The starting design is a nanobody of 122 residues, modelled against a KTSC domain-containing protein from Xanthobacter. All structures and binding effects described here come from computation, and none has been measured.

Target sequence: MNALAQPIVPAAEVSATDDVLIHVRFAPNADIFTIDRLPEGQSGKAWFEHLYANASSYYRTFANGRGFFRIPASVFATL

Starting nanobody: QVQLQESGGGSVQAGGSLTLSCAASGYTSGIYARGWFRQAPGKENEGVAAINIRDGSTTYADSVKGRFTISRDNAKDTVYLRMNSLKPEDTAIYYCASFIFIGSPYDFNEYWGQGTQVTVSS

Predicted starting complex, target first:
Amino acid sequence: MNALAQPIVPAAEVSATDDVLIHVRFAPNADIFTIDRLPEGQSGKAWFEHLYANASSYYRTFANGRGFFRIPASVFATL
Amino acid sequence: QVQLQESGGGSVQAGGSLTLSCAASGYTSGIYARGWFRQAPGKENEGVAAINIRDGSTTYADSVKGRFTISRDNAKDTVYLRMNSLKPEDTAIYYCASFIFIGSPYDFNEYWGQGTQVTVSS
Repeated sequence: MNALAQPIVPAAEVSATDDVLIHVRFAPNADIFTIDRLPEGQSGKAWFEHLYANASSYYRTFANGRGFFRIPASVFATL
Repeated sequence: QVQLQESGGGSVQAGGSLTLSCAASGYTSGIYARGWFRQAPGKENEGVAAINIRDGSTTYADSVKGRFTISRDNAKDTVYLRMNSLKPEDTAIYYCASFIFIGSPYDFNEYWGQGTQVTVSS
């Protein structure tokens, strides 16, 4: 039966896209240049600080002031 | 690849207005954010204004809030920076930038224009 492990159509229809991606780009002076899903009337800095305080375990950084959060949708809904 | 073409720079007296344009060409469908940086002599590069293409939200440096407005025309793949009530301290080379995210956060790219000079005389 080992050679008979049938390919099961992956549950590709089960959404692996539940995660909310929040990209952030800092300017060289560490100000927020852009950040995804910025709430109306809120500064980029305030939004980033809120996300980091509540979801820092989902945050990753890259070179040149780039970062992103990948937050499960159920968690994001509580933020 | 994305190419960015800036225009609209020039000289103006304090209190005047200018509008910068940045047209994008090439692969533009992956762009998620666009905006403007500036660099004055002897100063750090400063983020000026940005627009998130996915949701339309905007960010502005505190020094330009209320005076500058970023906008877009997606049909022309162009963003604009309307600069009102210009001050001598707004004098700088203004650079357009576009940020592309394709599928994965690891597939991040930035594209920059050549810069356009804005000079505000007192």

Residues are numbered sequentially along each chain, without an antibody numbering scheme. The nanobody sits against the target's strands and adjoining loops. Its CDR3 covers target L21, H23, R25, F62, R66 and F68, mostly with aromatic side chains, while its E110 forms a salt bridge with R25. Binder F37, A50 and F99 gather around target F33. CDR1 touches target H23 and T34, and CDR2 makes polar contacts with target F33, D36 and R37.

The first variant carries S57I in CDR2, where the serine only grazes target L38. Computed binding goes down, and the model finds no reliable placement for the nanobody. Isoleucine might seem a natural partner for leucine, but its branched bulk may fit this loop poorly.

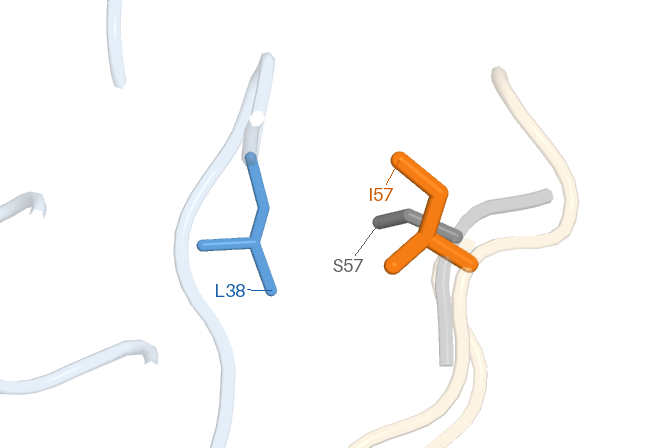
Binder S57I near target L38, with the old side chain gray, the new one orange and target residues blue, as in all the close-ups. Throughout, dashed lines are the polar contacts of just the one model drawn; the discussion ignores those that don't recur across predictions.

T59Y replaces a CDR2 threonine that hydrogen-bonds to the backbone of target F33. Computed binding goes up. The tyrosine packs against target D31, I32 and F33 and hydrogen-bonds to D31, so the gain probably comes from a broad ring with a polar tip at the right distance. Y59 is carried forward.

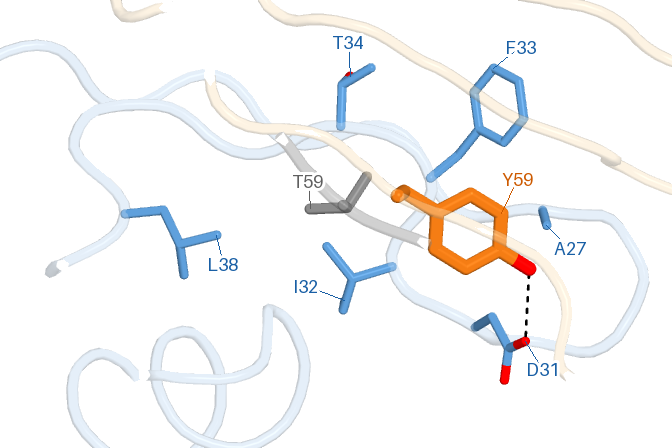
Binder T59Y beside target D31, I32 and F33.

F101D and N109D change CDR3 together. F101 lies against target L21 and H23, while N109 has no lasting target contact. The pair raises computed binding, and both are kept. D101 still touches H23, and D109 forms a salt bridge with target R66. Binder I102 now reaches H23 and F62 and makes a backbone hydrogen bond to H23, although P105, Y106 and F108 give up some packing. Charge pairing and a resettled loop may both help, but neither substitution can be credited alone.

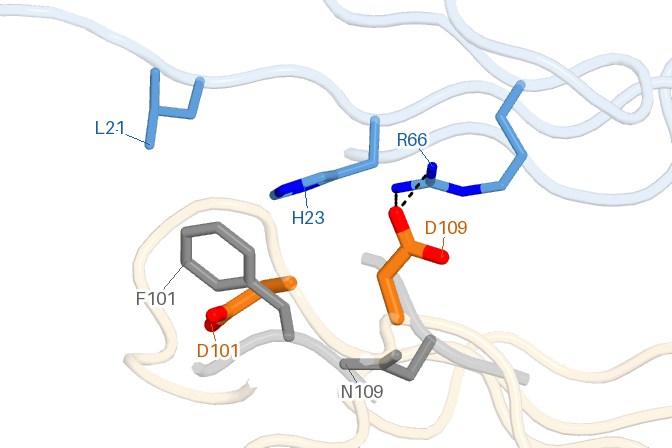
Binder F101D and N109D with target L21, H23 and R66.

N52E and Y59R alter two CDR2 hydrogen-bonding residues: N52 bonds to target D36, and Y59 bonds to D31 while resting on F33. Computed binding goes down sharply, leaving no trustworthy model of the complex. Glutamate could be repelled by D36, and arginine may not reproduce the ring's packing. Either could be responsible.

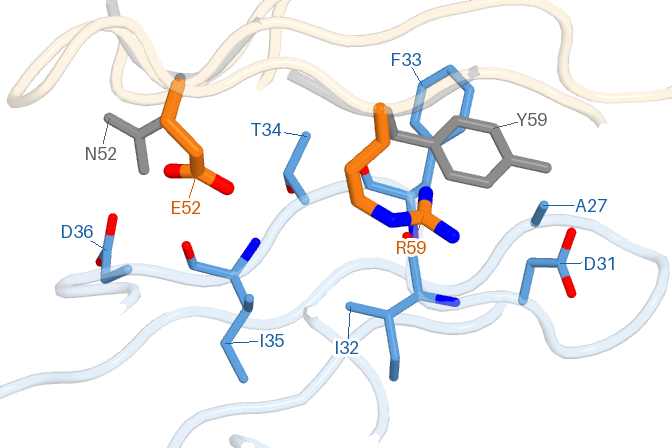
Binder N52E and Y59R laid onto the earlier pose, near target D31, F33 and D36.

The next variant combines Y32T in CDR1 with E110D in CDR3. Y32 rests on target H23, and E110 forms salt bridges with R25 and R66. There is a large fall in computed binding, and the placement becomes uncertain. Both side chains get shorter, so lost ring packing and an acid that falls short of the arginines are each plausible causes.

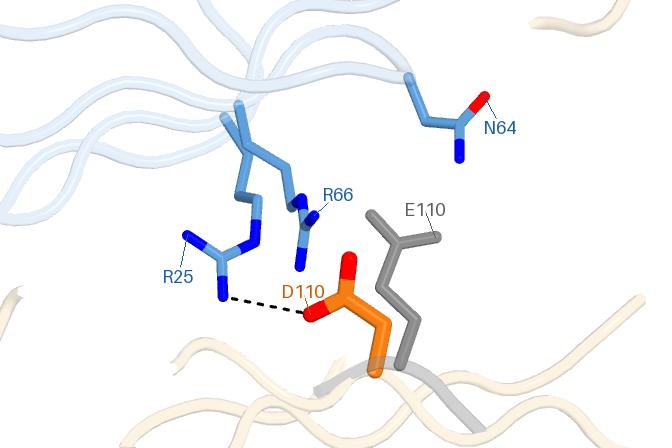
Binder E110D near target R25, N64 and R66.

A33S adds a hydroxyl to a CDR1 alanine that packs against target T34, and Y59L replaces the ring lying on D31 and F33. Computed binding drops steeply, with no dependable pose. Leucine cannot hydrogen-bond to D31, and serine may be awkward in a close nonpolar contact, but their effects are not separated.

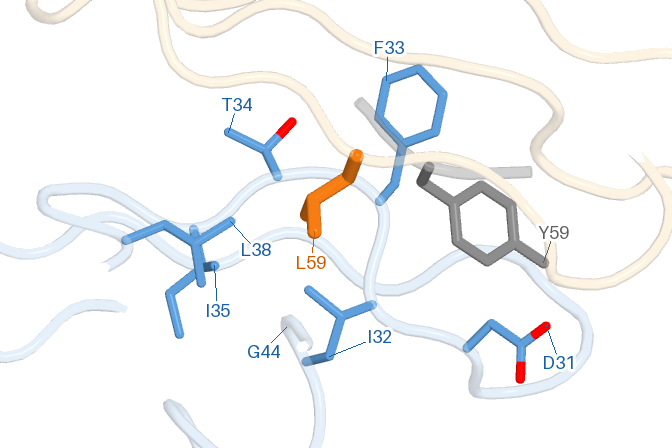
Binder Y59L near target D31, I32 and F33.

Y32K, made alone, puts lysine in place of the ring on target H23. Computed binding goes down a long way, and the model cannot settle on an arrangement. A flexible, positive chain is probably a poor replacement for a flat surface against histidine, especially with target R25 nearby.

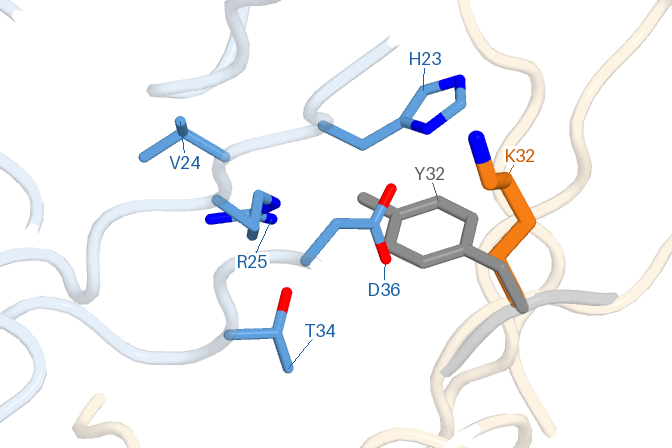
Binder Y32K laid onto the earlier pose, near target H23 and R25.

N52Y exchanges the small amide bonded to target D36 for a large ring. This lowers computed binding. The tyrosine hydrogen-bonds to the backbone of target I35 and packs on L38, but the nanobody shifts: binder Y32 leaves H23, F37 leaves P28 and S57 leaves L38. Contacts gained elsewhere apparently do not repay these losses and that of the D36 bond.

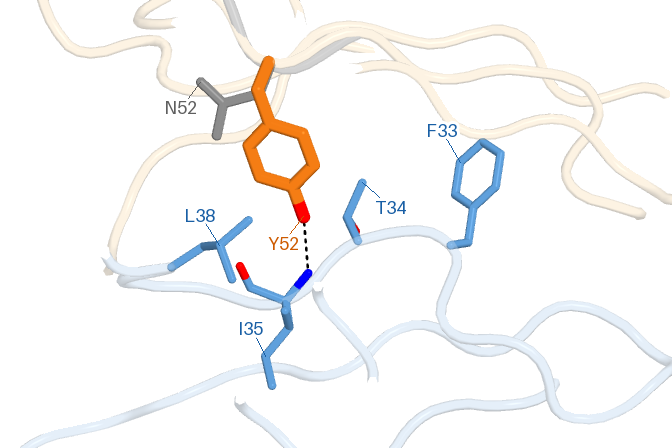
Binder N52Y with target F33, T34, I35 and L38, the old binder laid onto the new pose.

Y32F removes only the hydroxyl from the ring against target H23. Computed binding goes up, and F32 joins the best design so far. The ring stays on H23 while the pose shifts. In CDR2, N52 gains a hydrogen bond to target T34, D55 gains one to the L38 backbone, and R54 packs on D36, although binder I102 loses H23 and F62. Read alongside the lysine result, this suggests that the ring is what matters, and that dropping the hydroxyl lets CDR2 sit more closely.

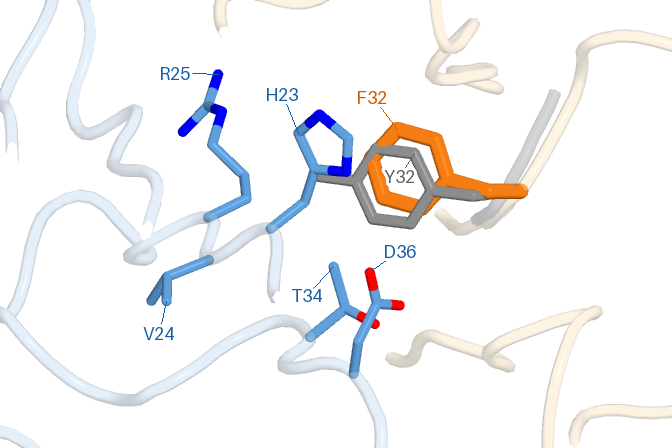
Binder Y32F with target H23, R25, T34 and D36.

Y59K places a positive charge where tyrosine hydrogen-bonds to target D31 and packs on F33. Computed binding falls heavily, and no credible pose emerges. Lysine could in principle pair with the aspartate, but that opportunity seems not to make up for the ring.

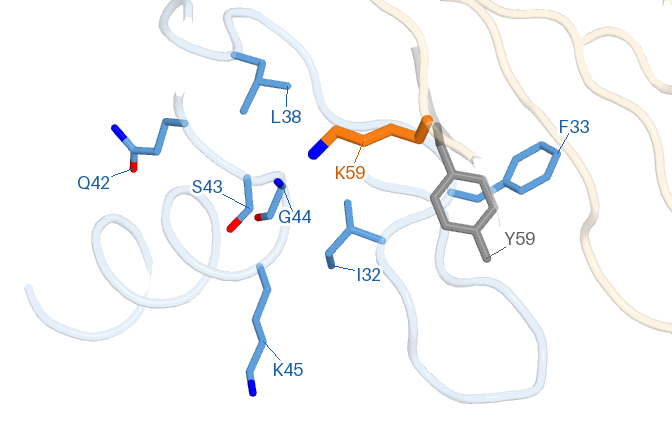
Binder Y59K laid onto the earlier pose, near target I32, F33 and L38.

Y106Q changes a CDR3 tyrosine that now packs on target F68 and R70 and hydrogen-bonds to R70. Computed binding stays about level, and the variant is not adopted. Glutamine keeps only the F68 contact, which suggests that the interaction with R70 contributes little overall.

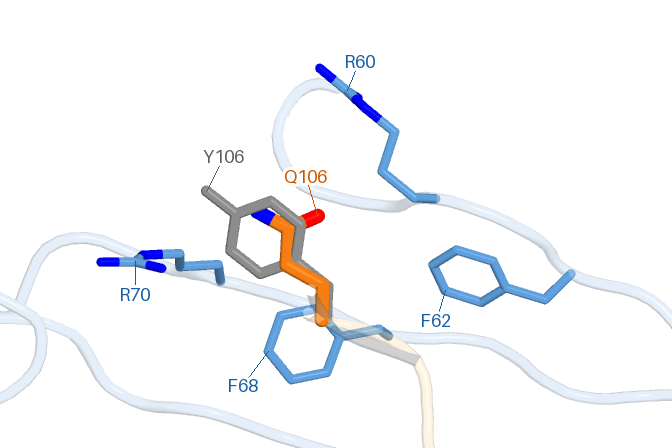
Binder Y106Q near target F62, F68 and R70.

R34M, in CDR1, replaces an arginine with no regular target contact. Computed binding is essentially unchanged, so the best design so far stands. Methionine makes no steady contact either, and binder Y106 picks up target R60 without evident benefit.

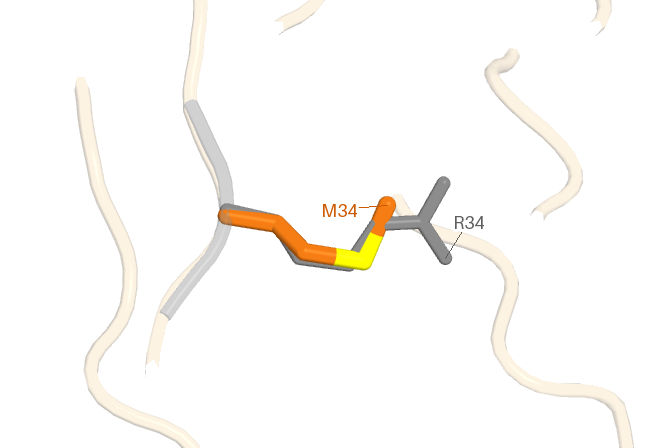
Binder R34M, with no target residue close enough to be drawn.

F99V shrinks the CDR3 side chain that packs on target R25 and F33. Computed binding goes down steeply, and the complex is no longer placed with confidence. Valine is short and branches next to the backbone, so it probably leaves a gap between these target residues.

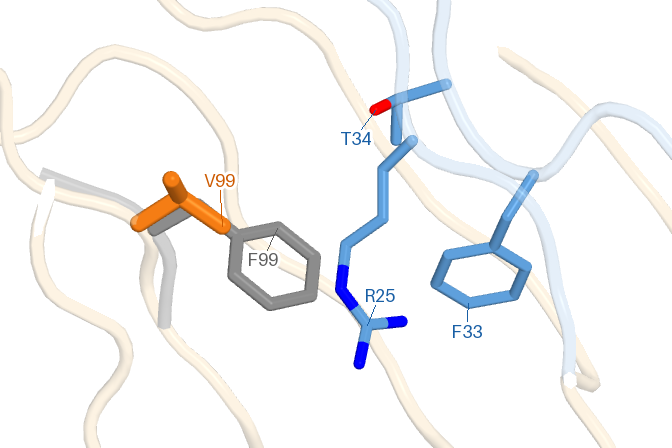
Binder F99V near target R25, F33 and T34.

F99L tries a longer aliphatic residue in place of the same ring on R25 and F33. Computed binding holds roughly steady, and phenylalanine stays. Leucine retains R25 but not F33, while binder F37 gains R25 and Y106 gains L21. The comparison with valine suggests that hydrophobic reach matters here more than aromaticity.

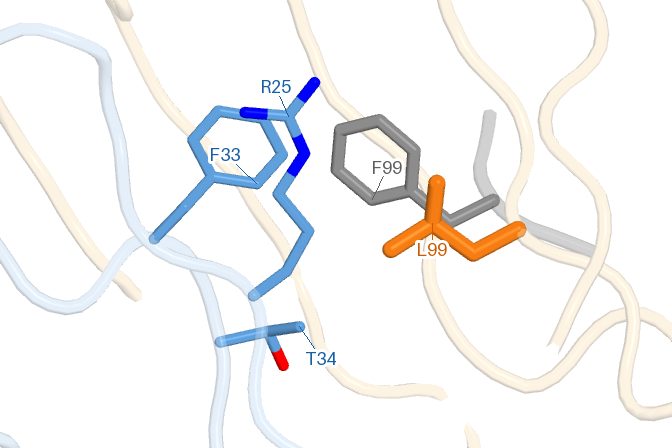
Binder F99L near target R25, F33 and T34.

R54Y replaces a CDR2 arginine that forms a salt bridge with target D36 and hydrogen-bonds to H23. The result is a large drop in computed binding, with no reliable pose. Tyrosine lacks the charge, and its rigid ring may also fit badly where the arginine could bend.

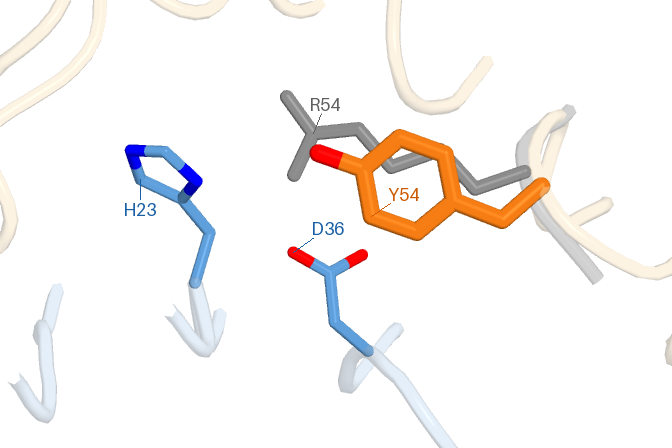
Binder R54Y laid onto the earlier pose, near target H23 and D36.

R34M and Y106Q are now combined, replacing the arginine that lacks steady contacts and the tyrosine on target F68 and R70. Computed binding goes up, although each was neutral alone, and both are carried forward. Neither new residue touches the target consistently. Instead, binder I102 regains its packing and backbone hydrogen bond with H23, and F32 adds T34. Binder D107 leaves F62, and R54 loses its salt bridge with D36, so that bridge is not indispensable. The benefit seems indirect, perhaps through loop shape, and the contacts do not explain why it takes both substitutions.

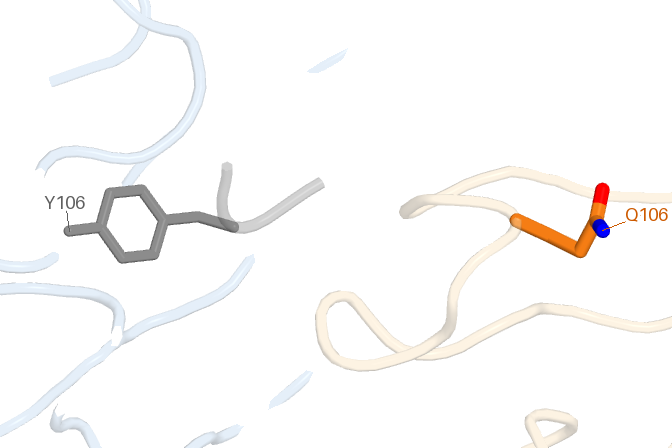
Binder Y106Q, the old binder laid onto the new pose, with no target residue close enough to be drawn.

Y59V puts a small hydrophobic residue in place of the tyrosine on target D31 and F33. Computed binding declines sharply, and the model offers no convincing placement. Valine resembles the original threonine in shape but cannot hydrogen-bond through its side chain, so it probably supplies neither threonine's polar contact nor tyrosine's broad packing.

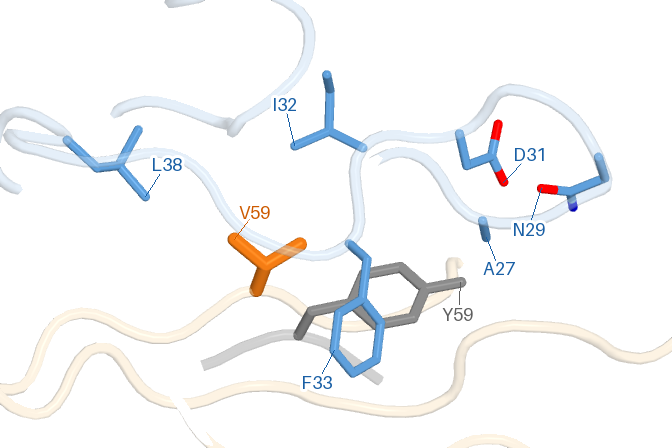
Binder Y59V near target D31, I32 and F33.

D101T and F108Y both lie in CDR3. D101 touches target H23, while F108 nestles among H23, F62, R66, G67 and F68 and makes a backbone hydrogen bond to R66. Computed binding goes down. Y108 adds hydrogen bonds to the backbone of target V24 and G67 but stops packing on F62, G67 and F68. T101 only brushes H23, and binder I102 loses its hold on that histidine. Lost packing may outweigh the new bonds, though the blame cannot be divided between the substitutions.

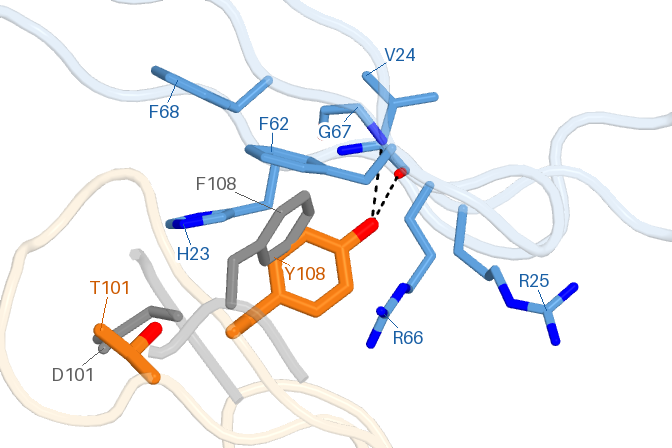
Binder D101T and F108Y with target H23, V24, F62, R66, G67 and F68.

S57I is tried again on the best design so far, where the serine now packs against target L38. Computed binding goes down by a wide margin. Isoleucine also touches L38, but binder D55 loses its hydrogen bonds to the backbone of R37 and L38. The extra bulk probably holds CDR2 away from this target loop, which would also fit the earlier result.

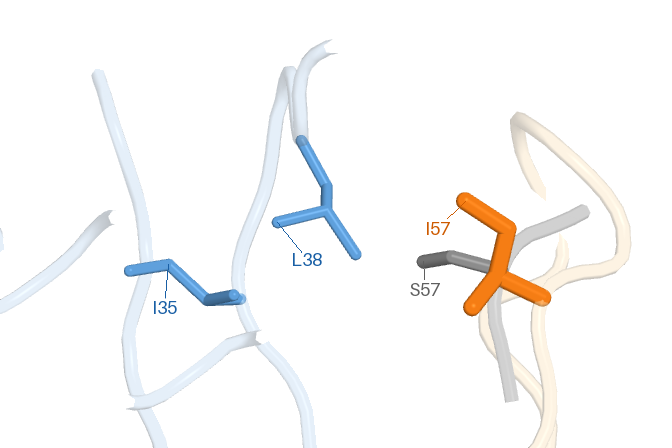
Binder S57I beside target I35 and L38.

The best design overall carries Y32F, R34M, T59Y, F101D, Y106Q and N109D. Its computed binding is far above that of the start, and its interface is modelled with confidence.

Final nanobody: QVQLQESGGGSVQAGGSLTLSCAASGYTSGIFAMGWFRQAPGKENEGVAAINIRDGSTYYADSVKGRFTISRDNAKDTVYLRMNSLKPEDTAIYYCASFIDIGSPQDFDEYWGQGTQVTVSS

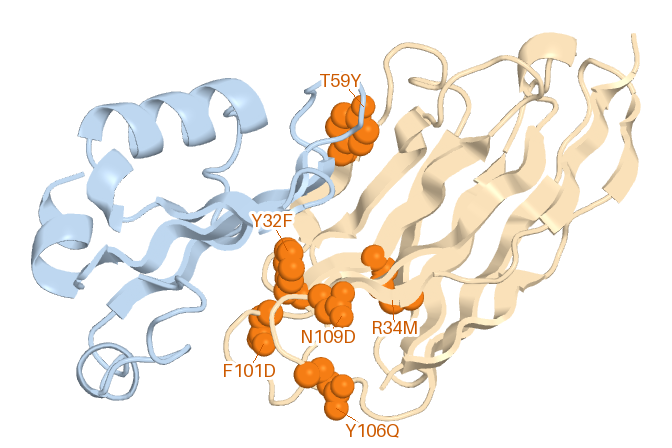
The whole final complex, with the target pale blue, the binder pale orange and the side chains that differ from the start as orange spheres.

Against this target, the predictions favor covering H23 and F33 with hydrophobic side chains and surrounding them with well-placed polar contacts. On the binder, that means phenylalanine at 32 against H23, tyrosine at 59 against D31 and F33, and phenylalanine or leucine at 99 against R25. The best model also has binder F37 on F33, I102 along H23, and F108 among F62, R66 and F68. Binder E110 pairs with target R25 and R66, while compact N52, D55 and S57 fit the stretch from T34 to L38. Aspartates at 101 and 109 are favored as a pair, as are M34 and Q106.

The predictions argue against lysine at binder position 32, lysine or valine at 59, valine at 99, tyrosine at 52 or 54, and isoleucine at 57. A new hydrogen bond or a larger hydrophobic side chain is not enough in these models if it disturbs the contacts around it.